The target was a DUF3293 domain-containing protein from Gammaproteobacteria.

Target sequence: MIKIDASLWLAYQSVKFAFEKPVNWPFYCIITAWNPESIRLSDDENCVNNQRLQQCLIDYDWVKVRVGDAHFHWFEESFAVVMPLSEARKLAQRFAQNAIYFVQDGDLYLCSCVDESELHLGPMGKQ

Starting binder sequence: SRIRMPGNSFAANMAIAREVLATGSRAELEELFAEMKPYRTALAQQGPTYEEYGQAADALRRVRERLQ

Modelled complex:
Amino acid sequence: MIKIDASLWLAYQSVKFAFEKPVNWPFYCIITAWNPESIRLSDDENCVNNQRLQQCLIDYDWVKVRVGDAHFHWFEESFAVVMPLSEARKLAQRFAQNAIYFVQDGDLYLCSCVDESELHLGPMGKQ
Amino acid sequence: SRIRMPGNSFAANMAIAREVLATGSRAELEELFAEMKPYRTALAQQGPTYEEYGQAADALRRVRERLQ
Repeated sequence: MIKIDASLWLAYQSVKFAFEKPVNWPFYCIITAWNPESIRLSDDENCVNNQRLQQCLIDYDWVKVRVGDAHFHWFEESFAVVMPLSEARKLAQRFAQNAIYFVQDGDLYLCSCVDESELHLGPMGKQ
Repeated sequence: SRIRMPGNSFAANMAIAREVLATGSRAELEELFAEMKPYRTALAQQGPTYEEYGQAADALRRVRERLQ
């Protein structure tokens, strides 16, 4: 059975979000194509992966968002997208991602792409 | 022909989209695409159900694919 590494799952719980511009949607997901399988790639490779993901978002409303640690020493360029959670999870799985975020009515959830794990992380913080 | 969106309800708007996707000319598909894009965006801001937004987004995808 495939499982997310426990330290990665813990790290996913304490990320910060830096939105390119404010969003006011009642629900959205945050997905990325950076670092498939949690294997660090070059910035150029990650840029290509995100261009491929962005092409899949053409029919949805989205905003760029940076997801990373408290100081953004490590971060992944990501998309906040108005998309049903089940659809966003399938899309993230196509890009070999372990987890995505879901925001509904100001509450943040961490959602696994490899099993049924979902965690409520509390109110979406301002970034 | 003229496509009137937004209609009175989500169901009415999706019925228009389904009809045009089934039997519409290229001109009608182009008009539907132009009407559906702002409609989907309005749904995102009005607090729709997941399913409603997803259905509108799927209709847009199907129109774009028909136009390509």

All structures and binding changes described here were predicted by computation, and none was measured.

Trial 1, Arg40Trp + Tyr53Phe, was predicted to destabilize the complex severely. Binder Arg40, on helix 2, had formed a salt bridge with target Asp61 and a hydrogen bond to the target Asp59 backbone. Binder Tyr53, on helix 3, had hydrogen-bonded to both the side chain and backbone of target Asp61. The variant could not be placed reliably, plausibly because it lacked the charge and hydroxyl behind those bonds.

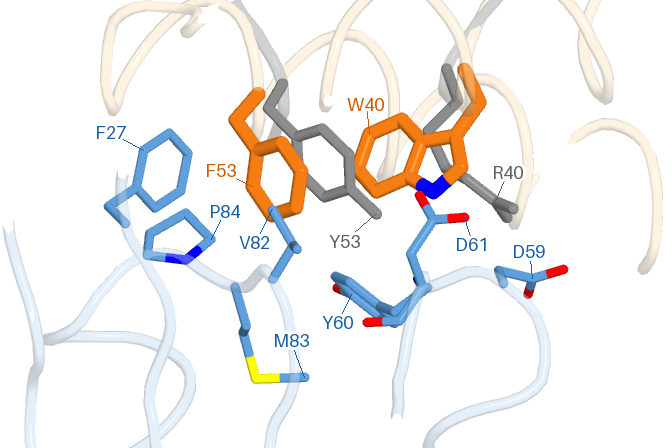
Arg40Trp + Tyr53Phe laid onto the earlier pose, with old side chains gray, new ones orange, and target residues including Asp59, Tyr60 and Asp61 blue. These views use one predicted model apiece and draw its polar contacts as dashes; only those that persist from model to model count as bonds in the text.

In trial 2, Tyr50Trp, computed binding went up. This helix 3 position stayed against target Phe27 and Pro84 and exchanged target Phe102 for Met83. That nonpolar patch may prefer a more hydrophobic side chain than tyrosine. The variant became the incumbent, the best design so far and the base for further substitutions.

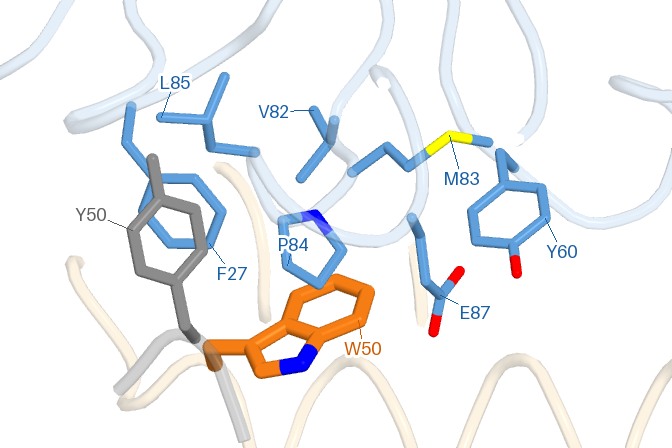
Tyr50Trp beside target Phe27, Met83 and Pro84.

Trial 3, Arg40Thr + Ala57His, was far inferior by the score and gave no dependable binding mode. Threonine could not reproduce the salt bridge to target Asp61, while histidine added bulk where binder Ala57, on helix 3, had rested against target Tyr60. Either could have been responsible.

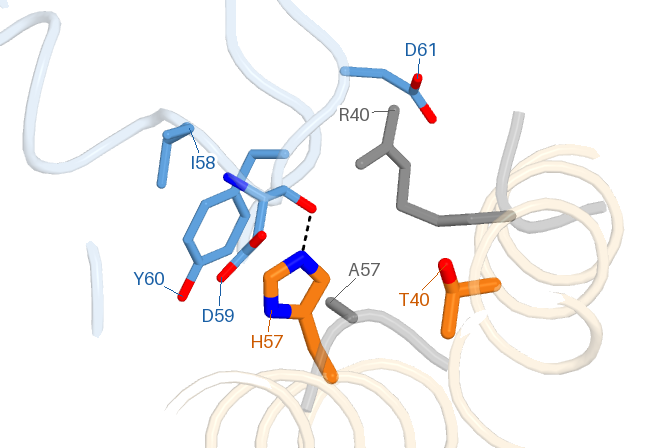
Arg40Thr + Ala57His near target Asp59, Tyr60 and Asp61.

With Trp50Ser + Tyr53Asp in trial 4, computed binding fell sharply, and the binder's position became uncertain. Both aromatic side chains, which between them had covered target Phe27, Val82 and Pro84, gave way to small polar ones. Aspartate would also be expected to repel target Asp61, the tyrosine's hydrogen-bonding partner.

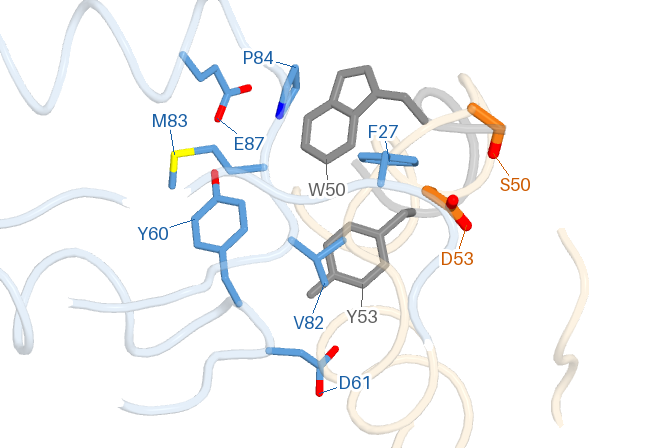
Trp50Ser + Tyr53Asp overlaid on the earlier pose, with target Phe27, Asp61, Val82 and Pro84.

Tyr53Leu, in trial 5, was predicted to destabilize the complex greatly, leaving no well-defined arrangement. This single substitution showed how much depended on binder Tyr53. Leucine is hydrophobic enough for target Val82 but cannot hydrogen-bond to target Asp61, suggesting that the site needs the hydroxyl, the ring that positions it, or both.

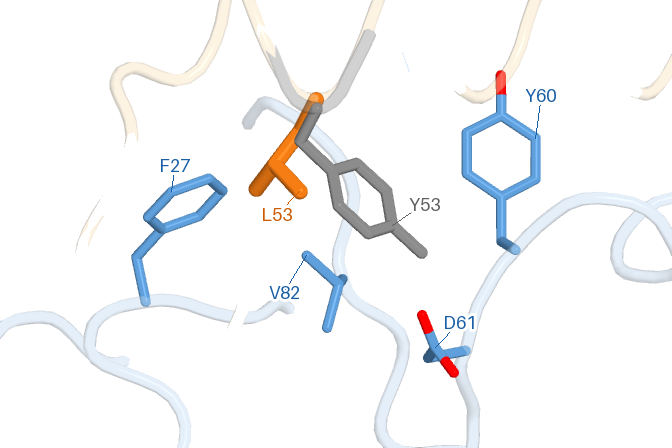
Tyr53Leu on the earlier pose, among target Phe27, Tyr60, Asp61 and Val82.

Trial 6, Gly47Arg + Trp50Val, was superior by the score, and both substitutions entered the incumbent. In the binder loop between helices 2 and 3, Gly47 had only grazed target Pro26, whereas arginine made a salt bridge with target Asp105. Binder Val50 kept target Phe27 and Pro84 but lost Met83, and binder Pro48 settled against target Pro26. The new charge pair may explain the gain, although it was not tested alone. In its presence, position 50 did not need an aromatic ring.

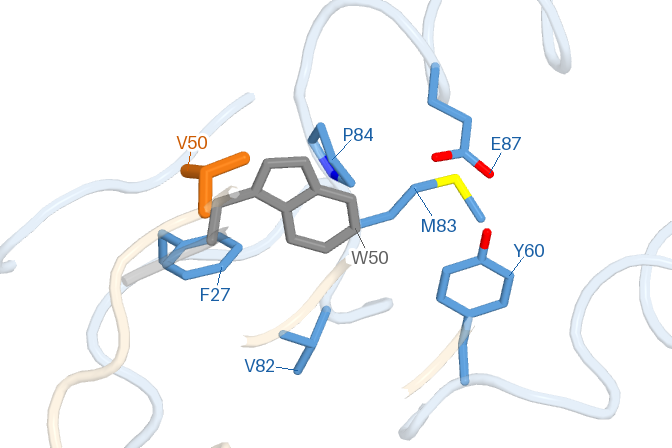
Trp50Val with target Phe27, Met83 and Pro84.

Computed binding dropped steeply in trial 7, Arg47Lys + Arg64Asn, and no reliable complex emerged. Binder Arg64, on helix 3, had lain against target Ile58 and formed a salt bridge with target Asp59, which short, neutral asparagine could not replace. Lysine preserved the loop's charge but might pair differently with target Asp105. The two effects could not be separated.

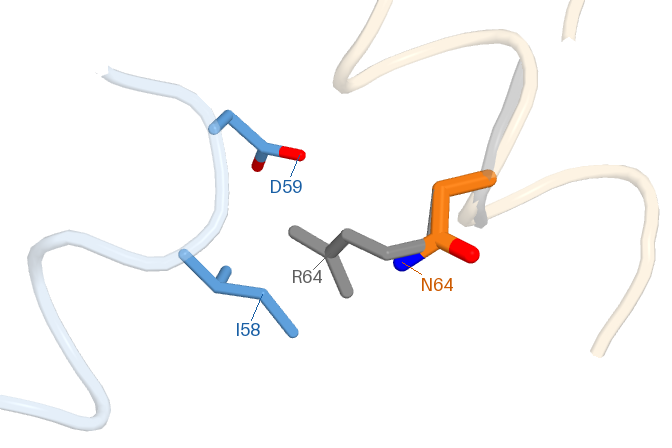
Arg64Asn superimposed on the earlier pose, next to target Ile58 and Asp59.

Leu60Tyr + Arg61Thr made trial 8 far inferior to the incumbent by the score. On binder helix 3, Leu60 had just brushed target Asp59, while Arg61 had leaned on it. The variant's placement was unresolved, so crowding by tyrosine and the loss of a positive charge near the aspartate remained only possible causes.

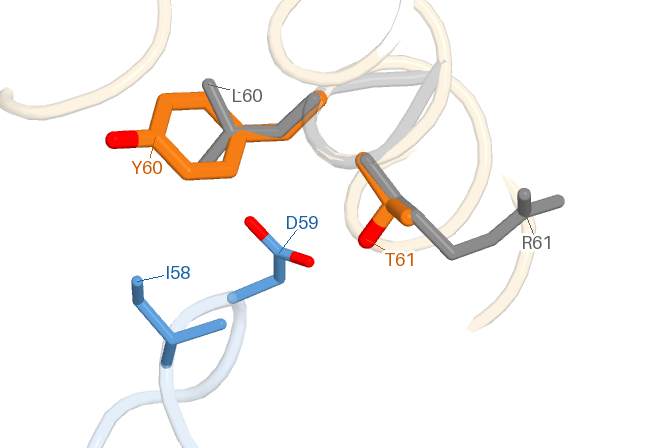
Leu60Tyr + Arg61Thr laid onto the earlier pose, by target Ile58 and Asp59.

Trial 9, Ala57Leu + Leu60Arg, was predicted to destabilize the complex strongly. An arginine near target Asp59 might seem complementary, yet the binder found no convincing fit. Leucine may have been too large for the space alanine had occupied against target Tyr60, though the arginine could also have contributed.

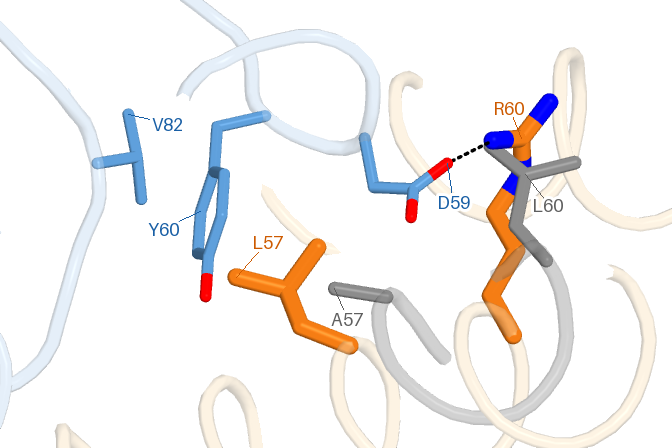
Ala57Leu + Leu60Arg near target Asp59, Tyr60 and Val82.

Phe10His raised computed binding in trial 10 and was carried forward. Neither residue at this helix 1 position touched the target consistently. Elsewhere, binder Arg40 gained packing against target Asp61, and binder Pro48 lost its contact with target Pro26. These indirect shifts did not clearly explain the improvement.

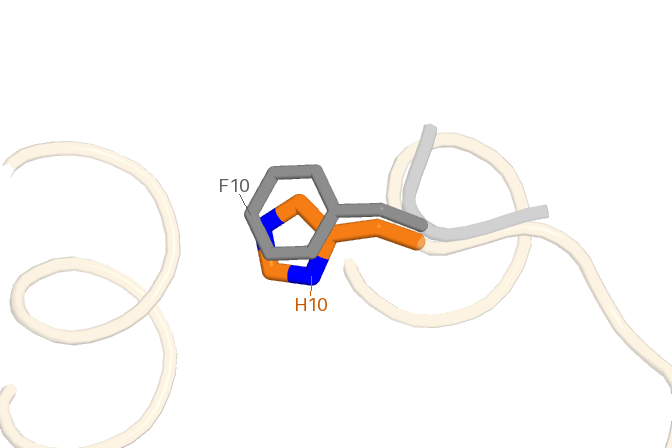
Phe10His, with no target residue close enough to be drawn.

In trial 11, Ala44Arg was much inferior by the score. Binder Ala44, on helix 2, had sat against target Val82. A long, charged side chain probably suited that nonpolar contact poorly, although the variant gave no trustworthy structure to confirm this.

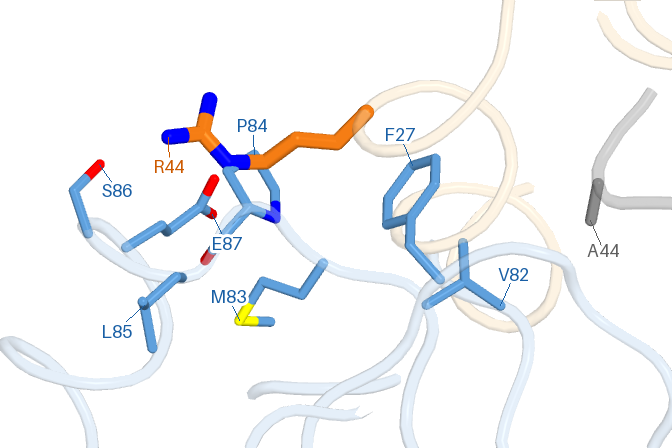
Ala44Arg overlaid on the earlier pose, with target Phe27, Val82, Met83 and Pro84.

Trial 12, Leu21Ile + Ala44Leu, was predicted to stabilize the complex and became the incumbent. Where alanine had reached only target Val82, leucine also met target Trp25 and Asp61, and binder Tyr53 regained a contact with target Phe27 present in the starting design. Position 21, on binder helix 1, made no lasting target contact before or after. Fuller hydrophobic packing at position 44 was thus the likelier cause, but the pair shared the credit.

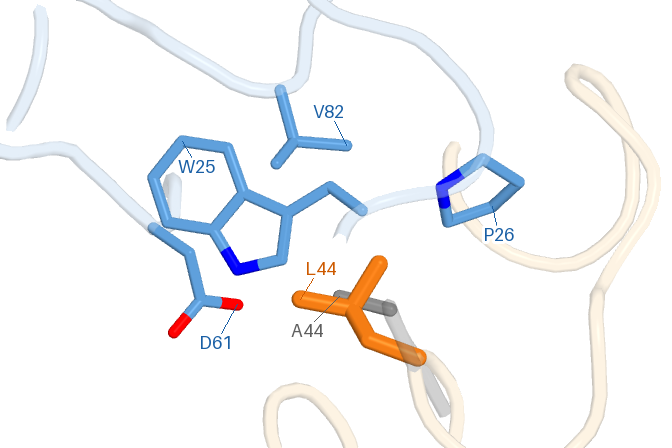
Ala44Leu among target Trp25, Pro26, Asp61 and Val82.

Arg40Asn + Ala57His sent computed binding far down in trial 13, with no settled binding mode. As in trial 3, a shorter, neutral residue replaced the arginine that had spanned target Asp59, Tyr60 and Asp61, while histidine may have crowded target Tyr60. Because both trials included Ala57His, neither isolated the cost of losing binder Arg40.

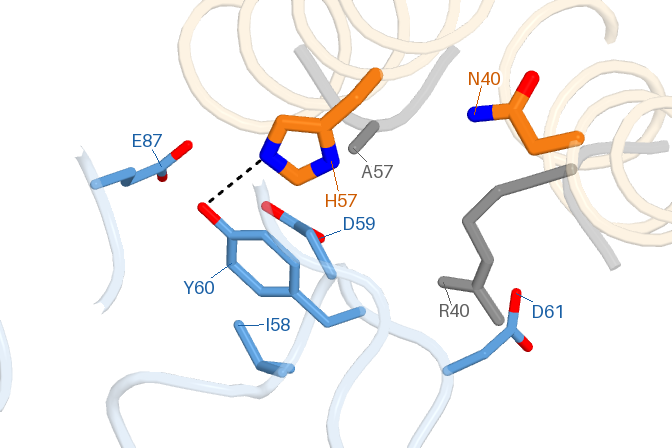
Arg40Asn + Ala57His beside target Ile58, Asp59, Tyr60 and Asp61.

Trial 14, Leu44Met, was predicted to destabilize the complex severely. Leucine's contacts with target Trp25, Asp61 and Val82 gave way to an uncertain interface. Since methionine is also nonpolar and similar in size, the site may favor leucine's compact, branched shape over a flexible chain. The contacts did not explain why the loss was so large.

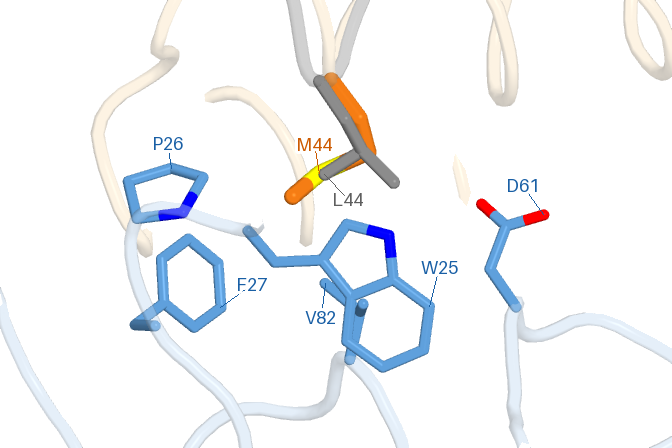
Leu44Met with target Trp25, Phe27, Asp61 and Val82.

Ala57Tyr, in trial 15, was far inferior by the score and left the binder without a credible position. Here the alanine facing target Tyr60 was changed alone. The result supported the inference that binder helix 3 passes too close to the target at this point to accommodate a large side chain.

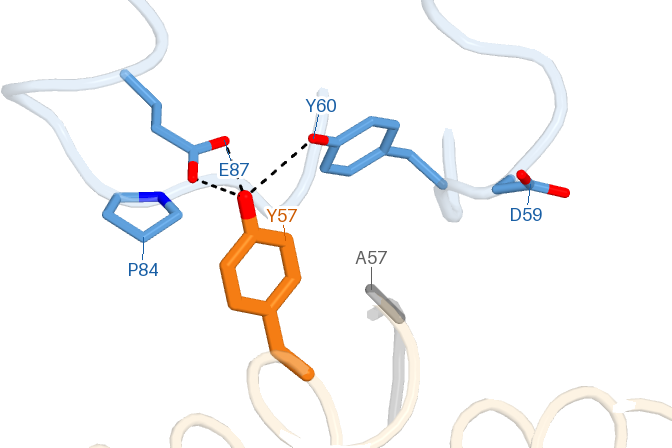
Ala57Tyr near target Asp59, Tyr60, Pro84 and Glu87.

In trial 16, Tyr53Lys + Arg64Ala, computed binding went down heavily, and the interface could not be modelled reliably. Lysine could in principle pair with target Asp61, but it lacked the ring that had lain against target Phe27 and Val82. Alanine meanwhile removed the salt bridge to target Asp59, so both losses may have mattered.

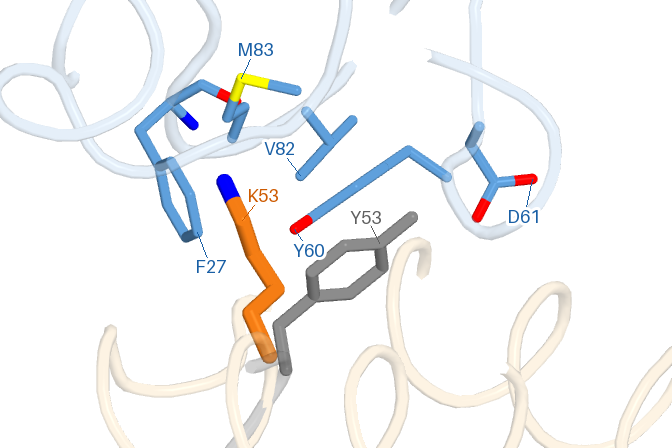
Tyr53Lys on the earlier pose, with target Phe27, Asp61 and Val82.

Trial 17, Arg47Pro + Ala57Pro, was predicted to destabilize the complex greatly, and no clear bound arrangement remained. The loop lost its charge partner for target Asp105. At binder position 57, proline, which lacks a backbone amide hydrogen, may have distorted the helix where it met target Tyr60.

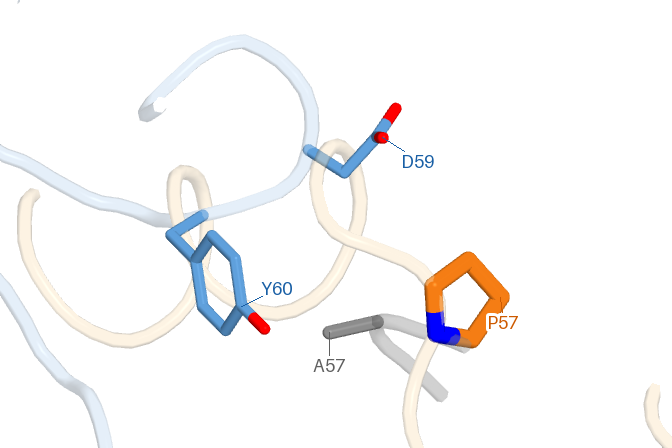
Ala57Pro superimposed on the earlier pose, beside target Asp59 and Tyr60.

Leu44Tyr + Arg61Gln, in trial 18, was far inferior by the score. Tyrosine may have overfilled leucine's place by target Trp25 and Val82, while glutamine removed a positive charge next to target Asp59. With the variant's placement in doubt, neither explanation could be singled out.

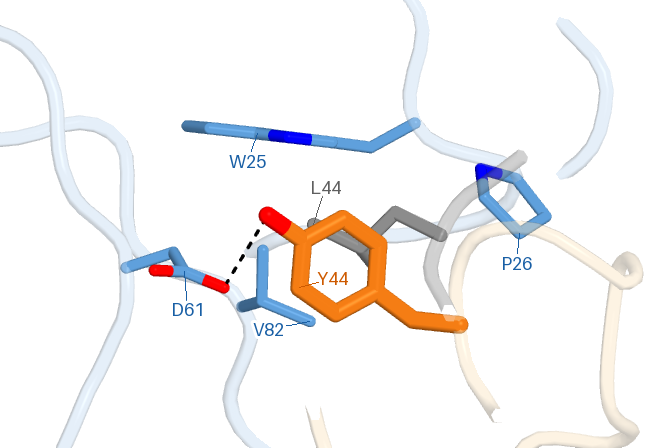
Leu44Tyr among target Trp25, Pro26, Asp61 and Val82.

The best design overall was that of trial 12, which differed from the start by Phe10His + Leu21Ile + Ala44Leu + Gly47Arg + Tyr50Val. It was far superior to the starting binder by the score, and its interface was predicted with confidence.

Final binder sequence: SRIRMPGNSHAANMAIAREVIATGSRAELEELFAEMKPYRTALLQQRPTVEEYGQAADALRRVRERLQ

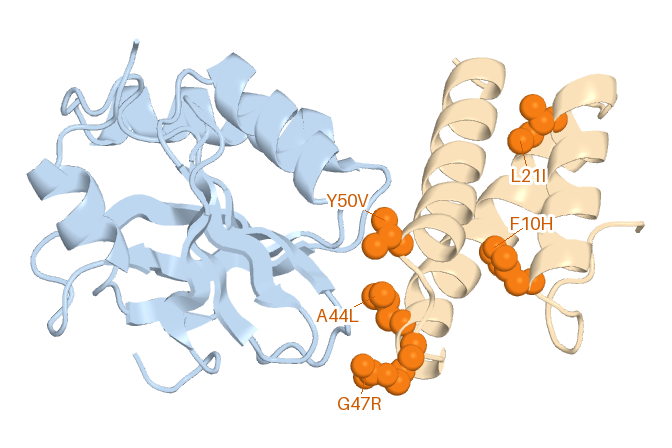
The whole final complex, with the target pale blue, the binder pale orange, and side chains that differ from the start as orange spheres.

The predictions favored a binder that met the target's aspartates with positive charges and hydrogen bonds while fitting closely against the neighboring nonpolar surface. At the center, target Asp61 was held by binder Arg40, Thr41 and Tyr53, with the tyrosine ring also covering target Phe27 and Val82. Around this, binder Arg47 paired with target Asp105, and binder Arg64 paired with target Asp59, which binder Leu60 and Arg61 also touched. Among these binder residues, the evidence was most direct for Tyr53, since the arginines were changed only alongside other positions and Thr41 was never varied.

For packing, the predictions favored leucine at binder position 44, a hydrophobic residue at 50 (tryptophan, or valine alongside Arg47) and a small alanine at 57. Away from the interface, they preferred histidine to phenylalanine at binder position 10 for no evident reason. They argued against replacing binder Tyr53, giving up the interface arginines, putting bulk or proline at position 57, or placing a charged, aromatic or long flexible side chain at position 44.